# Fitting a minibinder to a Serratia nickase/helicase domain protein

The surface this binder covers is a patch of helices, loops and strands, rich in arginine and lysine, with a few nonpolar side chains among the charges. It belongs to a conjugal transfer nickase/helicase domain-containing protein from Serratia, and the sequence shown may be a single domain of it.

Target sequence: MQEIAVTTEQPINVPAAEDNSGETFWQWLCVGFREGQIPVNQEGARAHMVSGFVFLCVPEIFHLYIKECGKARSDRNGIQKAFEKMGKHRVRKGQRFFIGHLYQEPAGCGPYKRINGYLVKANSLYGGSNVPKDSPFLLIP

Starting minibinder, 90 residues: QYFRFPDPEDLEDFRRLLRRAARSGTADAVDDVAFFMAQFAFDPGPGMYEYMRDALREDLGDEYSDAEIDELVEEIREHARKEYGIDYDQ

Co-folded model of the target and the binder:
């Protein structure tokens, strides 16, 4: 794919934010985790550490992104599809999500709800240092 | 009814996507419905597709016949099964 030189033929523009909406979301995650702007491992968090991965709660992590970055709710599917095309998440047996048990209390003894999430290598988000300890609230059964 | 969206706004978004799929008739709009519903960890079995039929009849029954609505919902079911490996009910 090469830059197009035309009279009405514009050079290939830097992709608009829409064209790179997955990358924009990914960078928001990276900055948000590295700078501590996205809560983790606590009650109500939309991301939890699990054995070297971050479990990104779906759809909740996108709801947070949409709210914080002023996106329309109607943009969610497009953002999420663009993110998945980047291949940052684990896929197991053709399944794009893992099911987590999200507990109200630490140590997995009380009530929980089932939740979909992406598993992403923690080092991909944190840059290889200062990864938080595992969440006491989320277990992958 | 057994299925639940965790957020009432998610239910409204879902119904909007359904209406869009009916009105546009495009494969992309069908995919948007299936992609949306695949995000949620629903308990097995309640009438997700029956809910879709009922919602479309409620919202657009004066514009589309029951047969047209049934055809759309079946298209969504087949697409969700094929592309996302899900089927919530019969």
């Amino acid at each position: 794919m090469q830059e197009i030189a035309v009279t009405t033929e514009q050079p290939i523009n830097v992709p608009a934010a829409e064209d790179n909406s997955g990358e924009t979301f990914w960078q928001w995650l990276c900055v948000g985790f590295r700078e501590g702007q996205i809560p983790v491992n606590q009650e109500g968090a939309r991301a939890h550490m699990v054995s070297g991965f971050v479990f990104l709660c779906v759809p909740e992590i996108f709801h947070l992104y949409i709210k914080e970055c002023g996106k329309a709710r109607s943009d969610r599917n497009g953002i999420q599809k663009a993110f998945e095309k980047m291949g940052k998440h684990r896929v197991r047996k053709g399944q794009r999500f893992f099911i987590g048990h999200l507990y109200q209390e630490p140590a997995g003894c009380g009530p929980y709800k089932r939740i979909n999430g992406y598993l992403v290598k923690a080092n991909s988000l944190y840059g290889g240092s200062n990864v938080p300890k595992d969440s006491p609230f989320l277990l992958i059964p | 009814q057994y299925f639940r969206f965790p957020d009432p706004e998610d239910l409204e978004d879902f119904r909007r996507l359904l209406r869009r799929a009916a009105r546009s008739g495009t494969a992309d709009a069908v995919d948007d419905v299936a992609f949306f519903m695949a995000q949620f960890a629903f308990d097995p079995g309640p009438g997700m597709y029956e809910y879709m039929r009922d919602a479309l009849r409620e919202d657009l029954g004066d514009e589309y016949s029951d047969a047209e609505i049934d055809e759309l919902v079946e298209e969504i079911r087949e697409h969700a099964r094929k592309e996302y490996g899900i089927d919530y009910d019969q």

Every structure here, and every verdict on whether a mutation helps, harms or preserves binding, is computed rather than measured.

In the starting model, the binder's first helix sets acidic side chains near target H63, R73 and R76. Its second helix runs past target N77, Q80, K81 and R96, and the following loop reaches target R114 and I115. Each design adds binder mutations to the baseline, meaning the best design so far.

## The second helix and its surroundings

Is the F35R variant a better binder than the starting design?

Prediction: No, far worse. Binder F35, in the second helix, rests against target N77, Q80, K81, E84 and R96. With arginine there, the binder cannot be placed reliably on the target. A flat, nonpolar ring probably suits the carbon-rich stems of these side chains, whereas arginine brings positive charge close to target K81 and R96. The starting design remains the baseline.

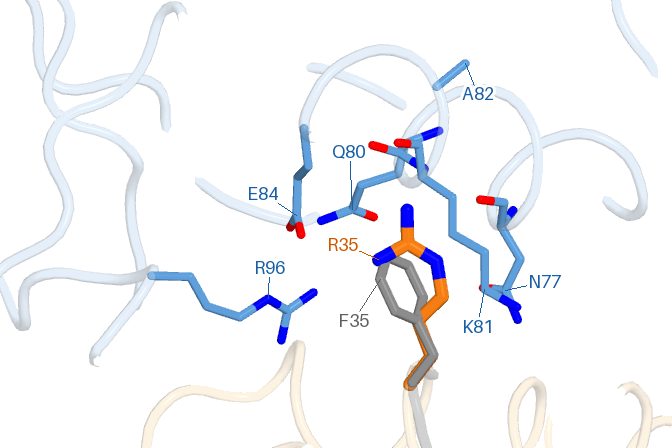
F35R overlaid on the earlier pose near target N77, Q80, K81, E84 and R96, with the old side chain gray, the new one orange and target residues blue. Dashes in these pictures mark polar contacts in a single prediction; the discussion ignores those that don't recur across predictions.

Is there any binding penalty from A38H/A41V?

Prediction: None; it is a bonus. Binder A38, in the second helix, makes a backbone hydrogen bond with target N116. H38 instead hydrogen-bonds to target R96 and lies against R96 and F97, a plausible fit for a ring that is both polar and aromatic. In the loop, V41 gives up alanine's contacts with target R114 and I115 and only grazes N116.

Elsewhere, binder F35 gains a backbone hydrogen bond with target R96, binder F36 meets target N77, and binder F42 meets target I99. Neither mutation can take the credit alone, and both enter the baseline.

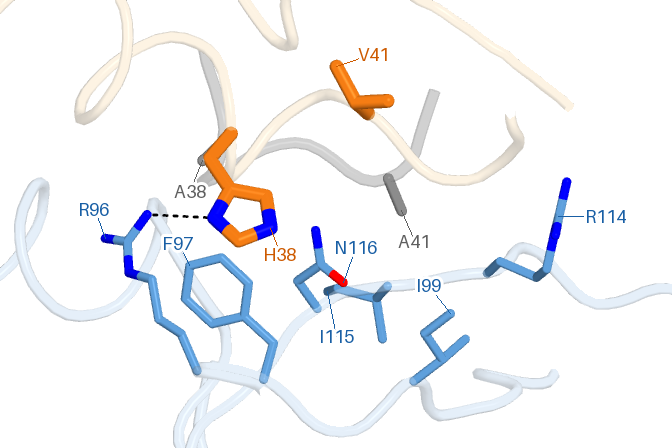
A38H/A41V with target R96, F97, I99, R114, I115 and N116.

Does F35R/Q39D strengthen or weaken the complex?

Prediction: It weakens it greatly. In the baseline, binder Q39 sits one helical turn from F35, touching target V58 and F97 and making a backbone hydrogen bond with N116. The variant has no dependable modelled arrangement. F35R was already very damaging alone, so this pair says little about aspartate at position 39. The baseline stays.

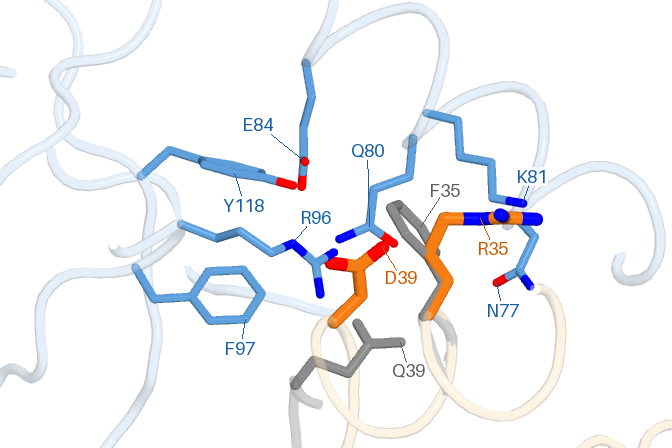
F35R/Q39D overlaid on the earlier pose near target Q80, K81, R96 and F97.

Does F35R/H79Y make the better binder?

Prediction: No, a far worse one. Binder H79, in the fourth helix, has no lasting contact with the target, while F35 lies within the interface. The variant's placement is uncertain, and the lost phenyl ring is the likelier cause, although H79Y is not tested separately. Neither mutation is kept.

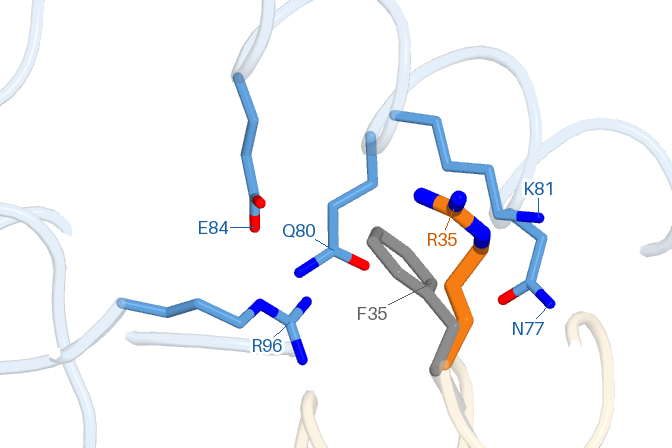
F35R from F35R/H79Y, overlaid on the earlier pose near target N77, K81 and R96.

Does F35R alone carry a binding penalty on this baseline?

Prediction: Yes, a large one. The baseline's F35 has both its side-chain packing and a backbone hydrogen bond with target R96, and arginine again leaves no trustworthy model of the complex. Having H38 and V41 in the binder does not compensate, and F35R is dropped.

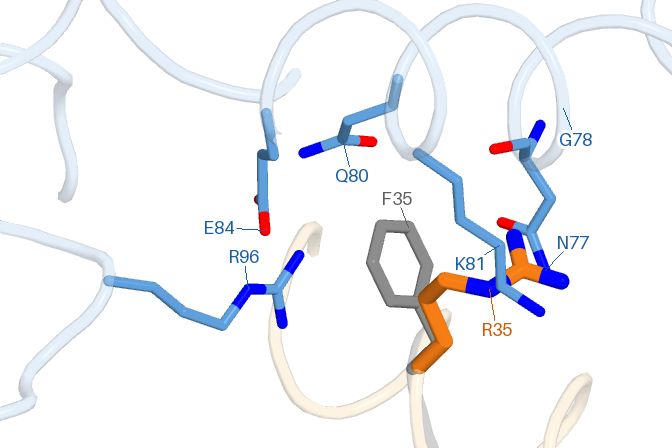
F35R overlaid on the earlier pose near target N77, G78, Q80, K81, E84 and R96.

Is the complex stronger or weaker with D13E/H38Q?

Prediction: Weaker. Binder D13, in the first helix, forms a salt bridge with target R73, whereas the longer E13 only brushes R73 and S74. Binder Q38 keeps the hydrogen bond to target R96 and the contact with F97, and adds a backbone hydrogen bond with N116, but lacks histidine's packing against R96.

Binder V41 now meets target R114 and I115, while binder F42 loses target I99 and R114, and binder F35 loses its backbone bond with target R96. Either mutation could be responsible for the decline, and neither is kept.

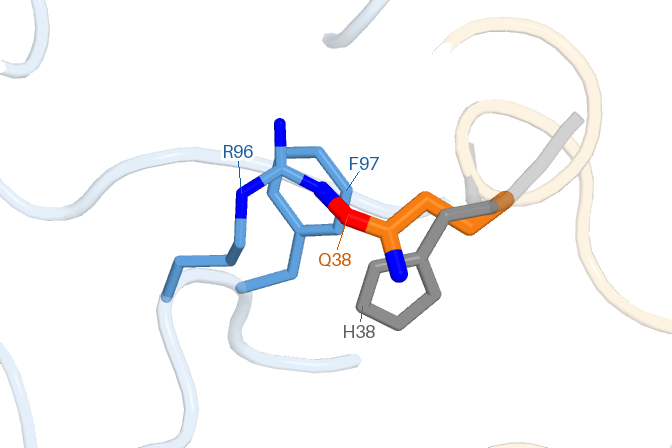
H38Q beside target R96 and F97.

Is the variant with Q39D alone the better binder?

Prediction: Yes, far better. Binder D39 retains glutamine's contact with target V58 and the backbone bond with N116. It gives up target F97, but gains salt bridges with R76 and R96 and a hydrogen bond to Q80. A compact negative group between these arginines probably explains the gain, which was hidden when Q39D came with F35R. The baseline now carries A38H/Q39D/A41V.

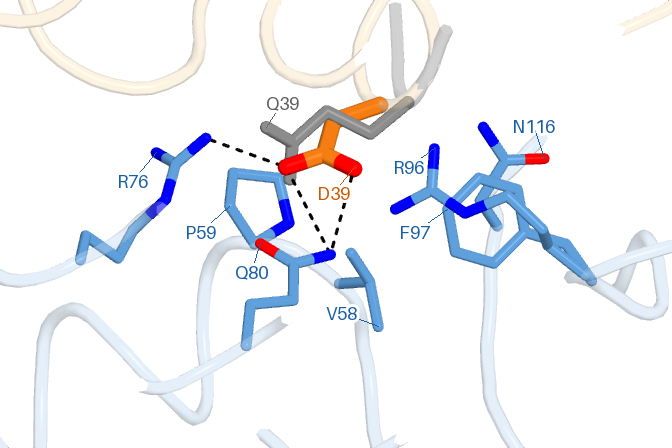
Q39D among target V58, R76, Q80, R96, F97 and N116.

## Where the second helix meets the loop

Is there a binding cost to F35R/D43T?

Prediction: Yes, a heavy one. The pair removes the binder's F35 ring and also the charge of loop residue D43, which forms a salt bridge with target R114. No reliable binding arrangement emerges. F35R could account for that by itself, so the effect of threonine is unknown. The baseline is unchanged.

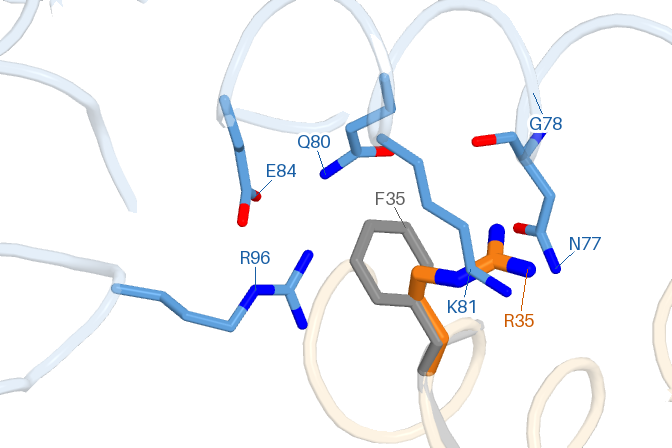
F35R from F35R/D43T, overlaid on the earlier pose near target N77, Q80, K81 and R96.

Does F42H strengthen or weaken binding?

Prediction: It weakens it. Binder F42, in the loop, lies across target strand residues R114, I115 and N116. Histidine still touches R114 and I115 and adds a hydrogen bond to the R114 backbone, but loses N116. The larger, more hydrophobic ring seems to be worth more here than a new polar bond, which must compete with water. F42 stays.

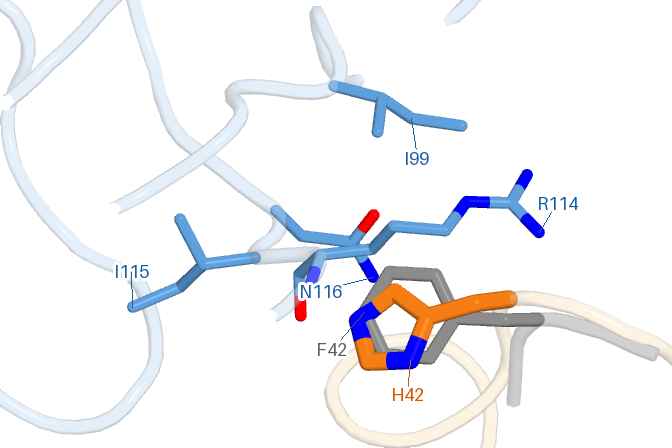
F42H beside target I99, R114, I115 and N116.

Does D39E give a better binder?

Prediction: No, far worse. Glutamate has the same charge and one more methylene group. It preserves the links to target V58, R76, Q80 and N116 and adds contact with F97, but loses the salt bridge to R96. The likely lesson is that length matters as well as charge: aspartate holds its carboxylate where both arginines can reach it. D39 stays.

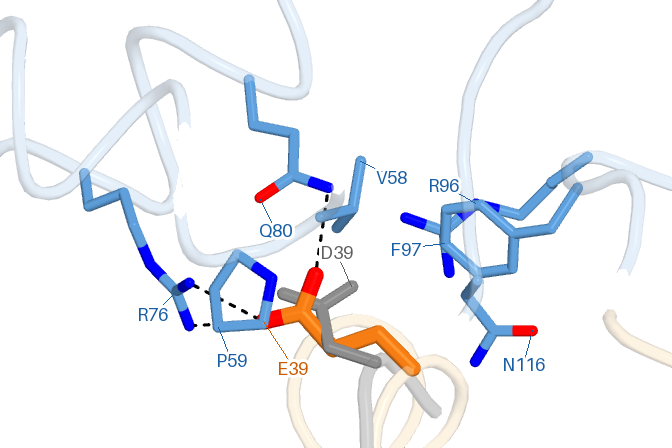
D39E among target V58, R76, Q80, R96, F97 and N116.

## The acidic flanks and the aromatic center

Is there any binding penalty from D32Q?

Prediction: Yes, a penalty. Binder D32, in the second helix, has a salt bridge with target K81 and a backbone hydrogen bond with N77. Glutamine keeps the backbone bond and adds a hydrogen bond to N77, but forfeits the salt bridge. A neutral amide appears to be a poor trade for an acid beside this lysine, and D32 stays.

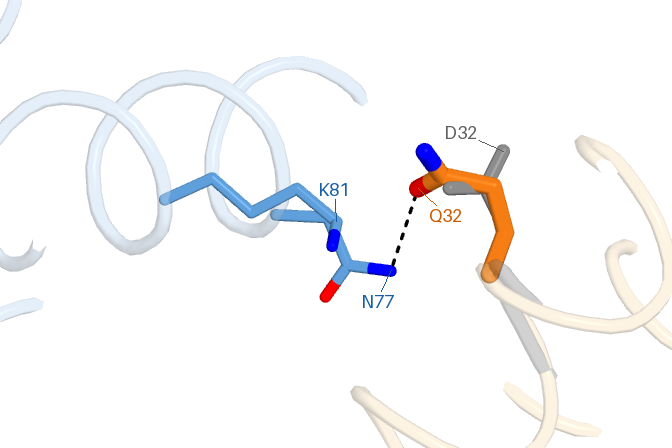
D32Q beside target N77 and K81.

Does D7Q strengthen or weaken the complex?

Prediction: It does neither. Binder D7, in the loop before the first helix, forms a salt bridge with target R73. Glutamine hydrogen-bonds to the same arginine and leans against target H63, which may offset the lost charge pairing. With no clear gain, the baseline keeps D7.

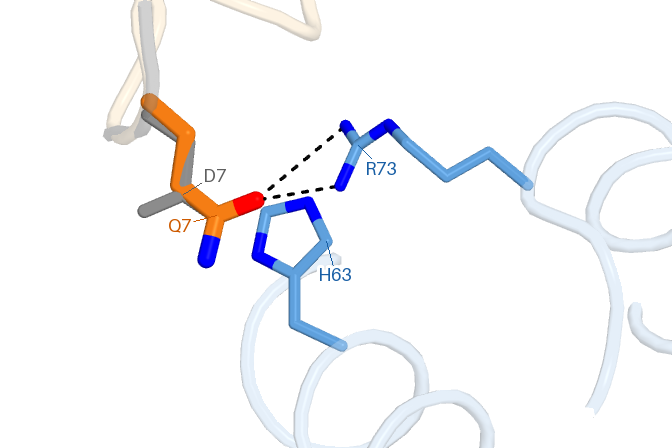
D7Q beside target H63 and R73.

Is the F35R/L56M variant the better binder?

Prediction: No, far worse. Binder L56 is in the third helix and makes no persistent target contact. As in the other designs that exchange the F35 ring for arginine beside target K81 and R96, the binder's position is unresolved. That points toward F35R and leaves methionine's effect open. Both mutations are discarded.

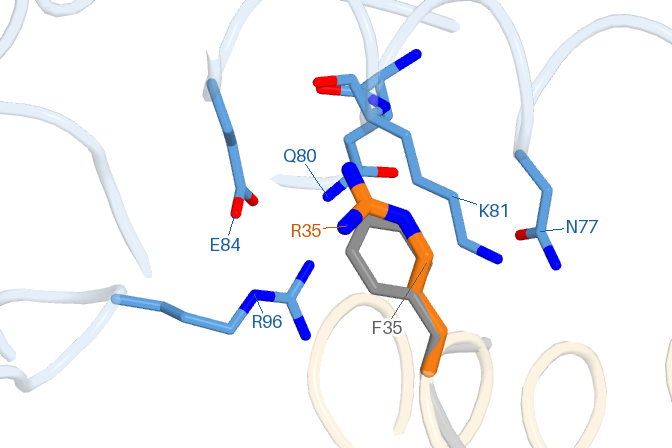
F35R from F35R/L56M, overlaid on the earlier pose near target Q80, K81, E84 and R96.

Does F35I/F42L come with a binding penalty?

Prediction: Yes, a large one. Binder F35 covers the target helix around Q80 and K81, and binder F42 covers the target strand around I115. With smaller aliphatic side chains at both sites, the complex cannot be modelled with confidence. Hydrophobicity alone is apparently insufficient at one or both positions, where ring size or flatness may matter. Both phenylalanines stay.

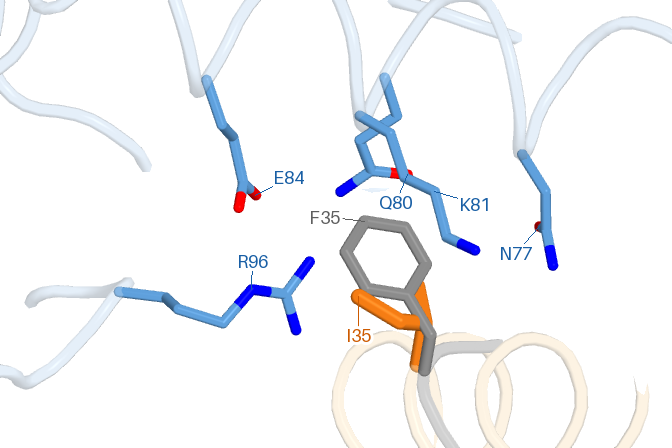
F35I overlaid on the earlier pose near target N77, Q80, K81, E84 and R96.

Is binding stronger or weaker with R4D/D10L?

Prediction: Much weaker. Binder R4, in the opening loop, sits near the like-charged target R114. Aspartate removes that apparent repulsion but finds no stable partner. In the first helix, D10L exchanges a hydrogen bond to target H63 and a salt bridge with R73 for nonpolar contact with P59 and H63.

Binder D7 also loses its salt bridge with target R73. Disrupting the charge pairing around that arginine is a plausible cause, though the two mutations are not separated. Neither is carried forward.

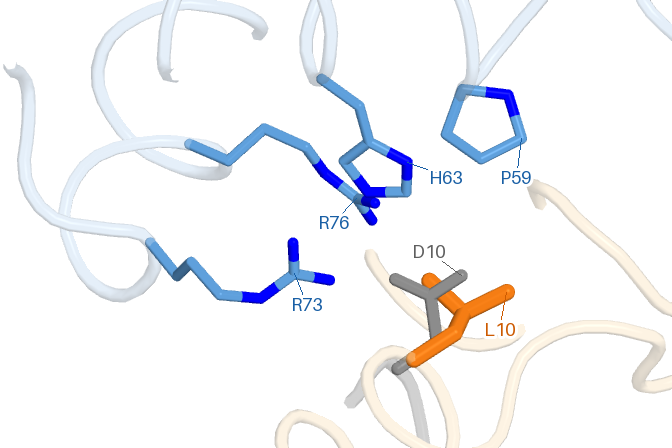
D10L among target P59, H63, R73 and R76.

Does D13E by itself make a better binder?

Prediction: No, a comparable one. Binder D13 lies against target R73 and forms a salt bridge with it, while glutamate shifts to target S74. That bridge seems dispensable, perhaps because binder D7 and D10 can also pair with the arginine. This suggests that H38Q contributed to the earlier D13E/H38Q decline, although the baseline has changed since then. D13 stays.

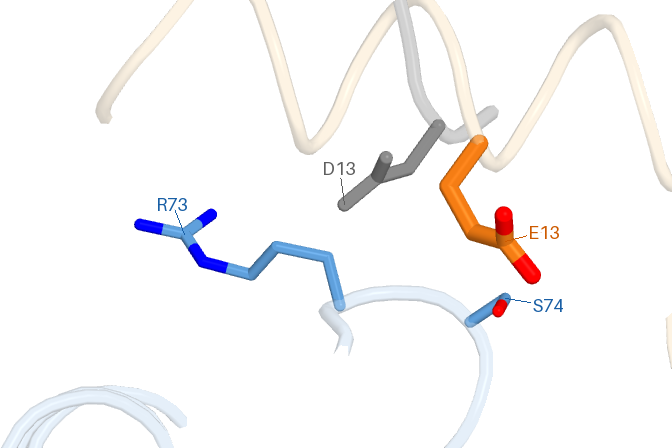
D13E beside target R73 and S74.

Is there a binding cost to D43E?

Prediction: Yes, there is a cost. In the binder's loop, glutamate preserves aspartate's salt bridge with target R114 and adds packing against it. These contacts do not explain the decline. The baseline keeps D43.

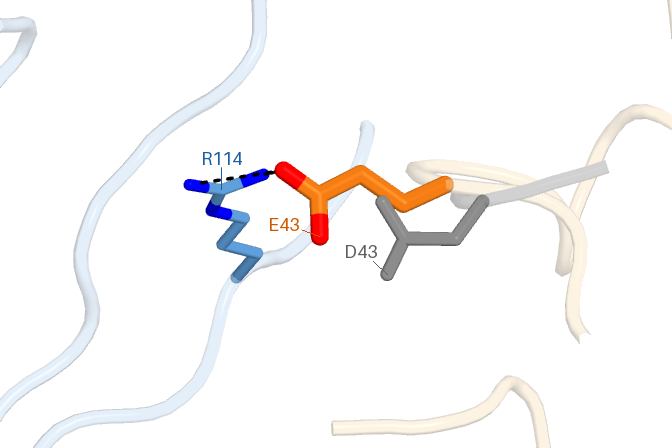
D43E beside target R114.

## The whole interface

The best design overall carries A38H/Q39D/A41V. It is predicted to bind far better than the starting design, and its interface is modelled with confidence.

Final sequence: QYFRFPDPEDLEDFRRLLRRAARSGTADAVDDVAFFMHDFVFDPGPGMYEYMRDALREDLGDEYSDAEIDELVEEIREHARKEYGIDYDQ

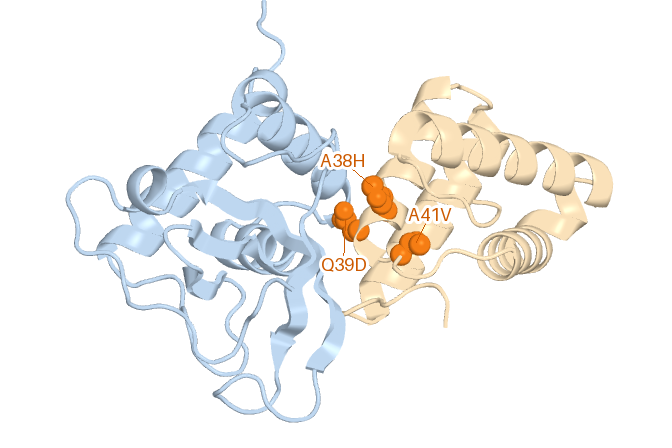
The whole final complex, with the target pale blue, the binder pale orange and the A38H/Q39D/A41V side chains as orange spheres.

What does this target want from a binder? The predictions favor aromatic rings set among well-placed acids. At binder position 39, they favor aspartate, which pairs with target R76 and R96, over either glutamine or glutamate. They favor phenylalanine at 35 against the target helix, and at 42 against the strand. Histidine at 38 and valine at 41 are favored as a pair, with histidine making the lasting contacts, to target R96 and F97.

Around this center, the predictions favor binder D32 facing target K81, binder D43 facing target R114 and, less certainly, binder D10 facing target H63 and R73. Binder positions 7 and 13 are more forgiving, accepting glutamine and glutamate respectively. The changes to avoid, by these predictions, are arginine at 35, histidine at 42, replacing both of those rings with smaller aliphatic groups, neutralizing the acid at 32, and lengthening the acids at 39 or 43.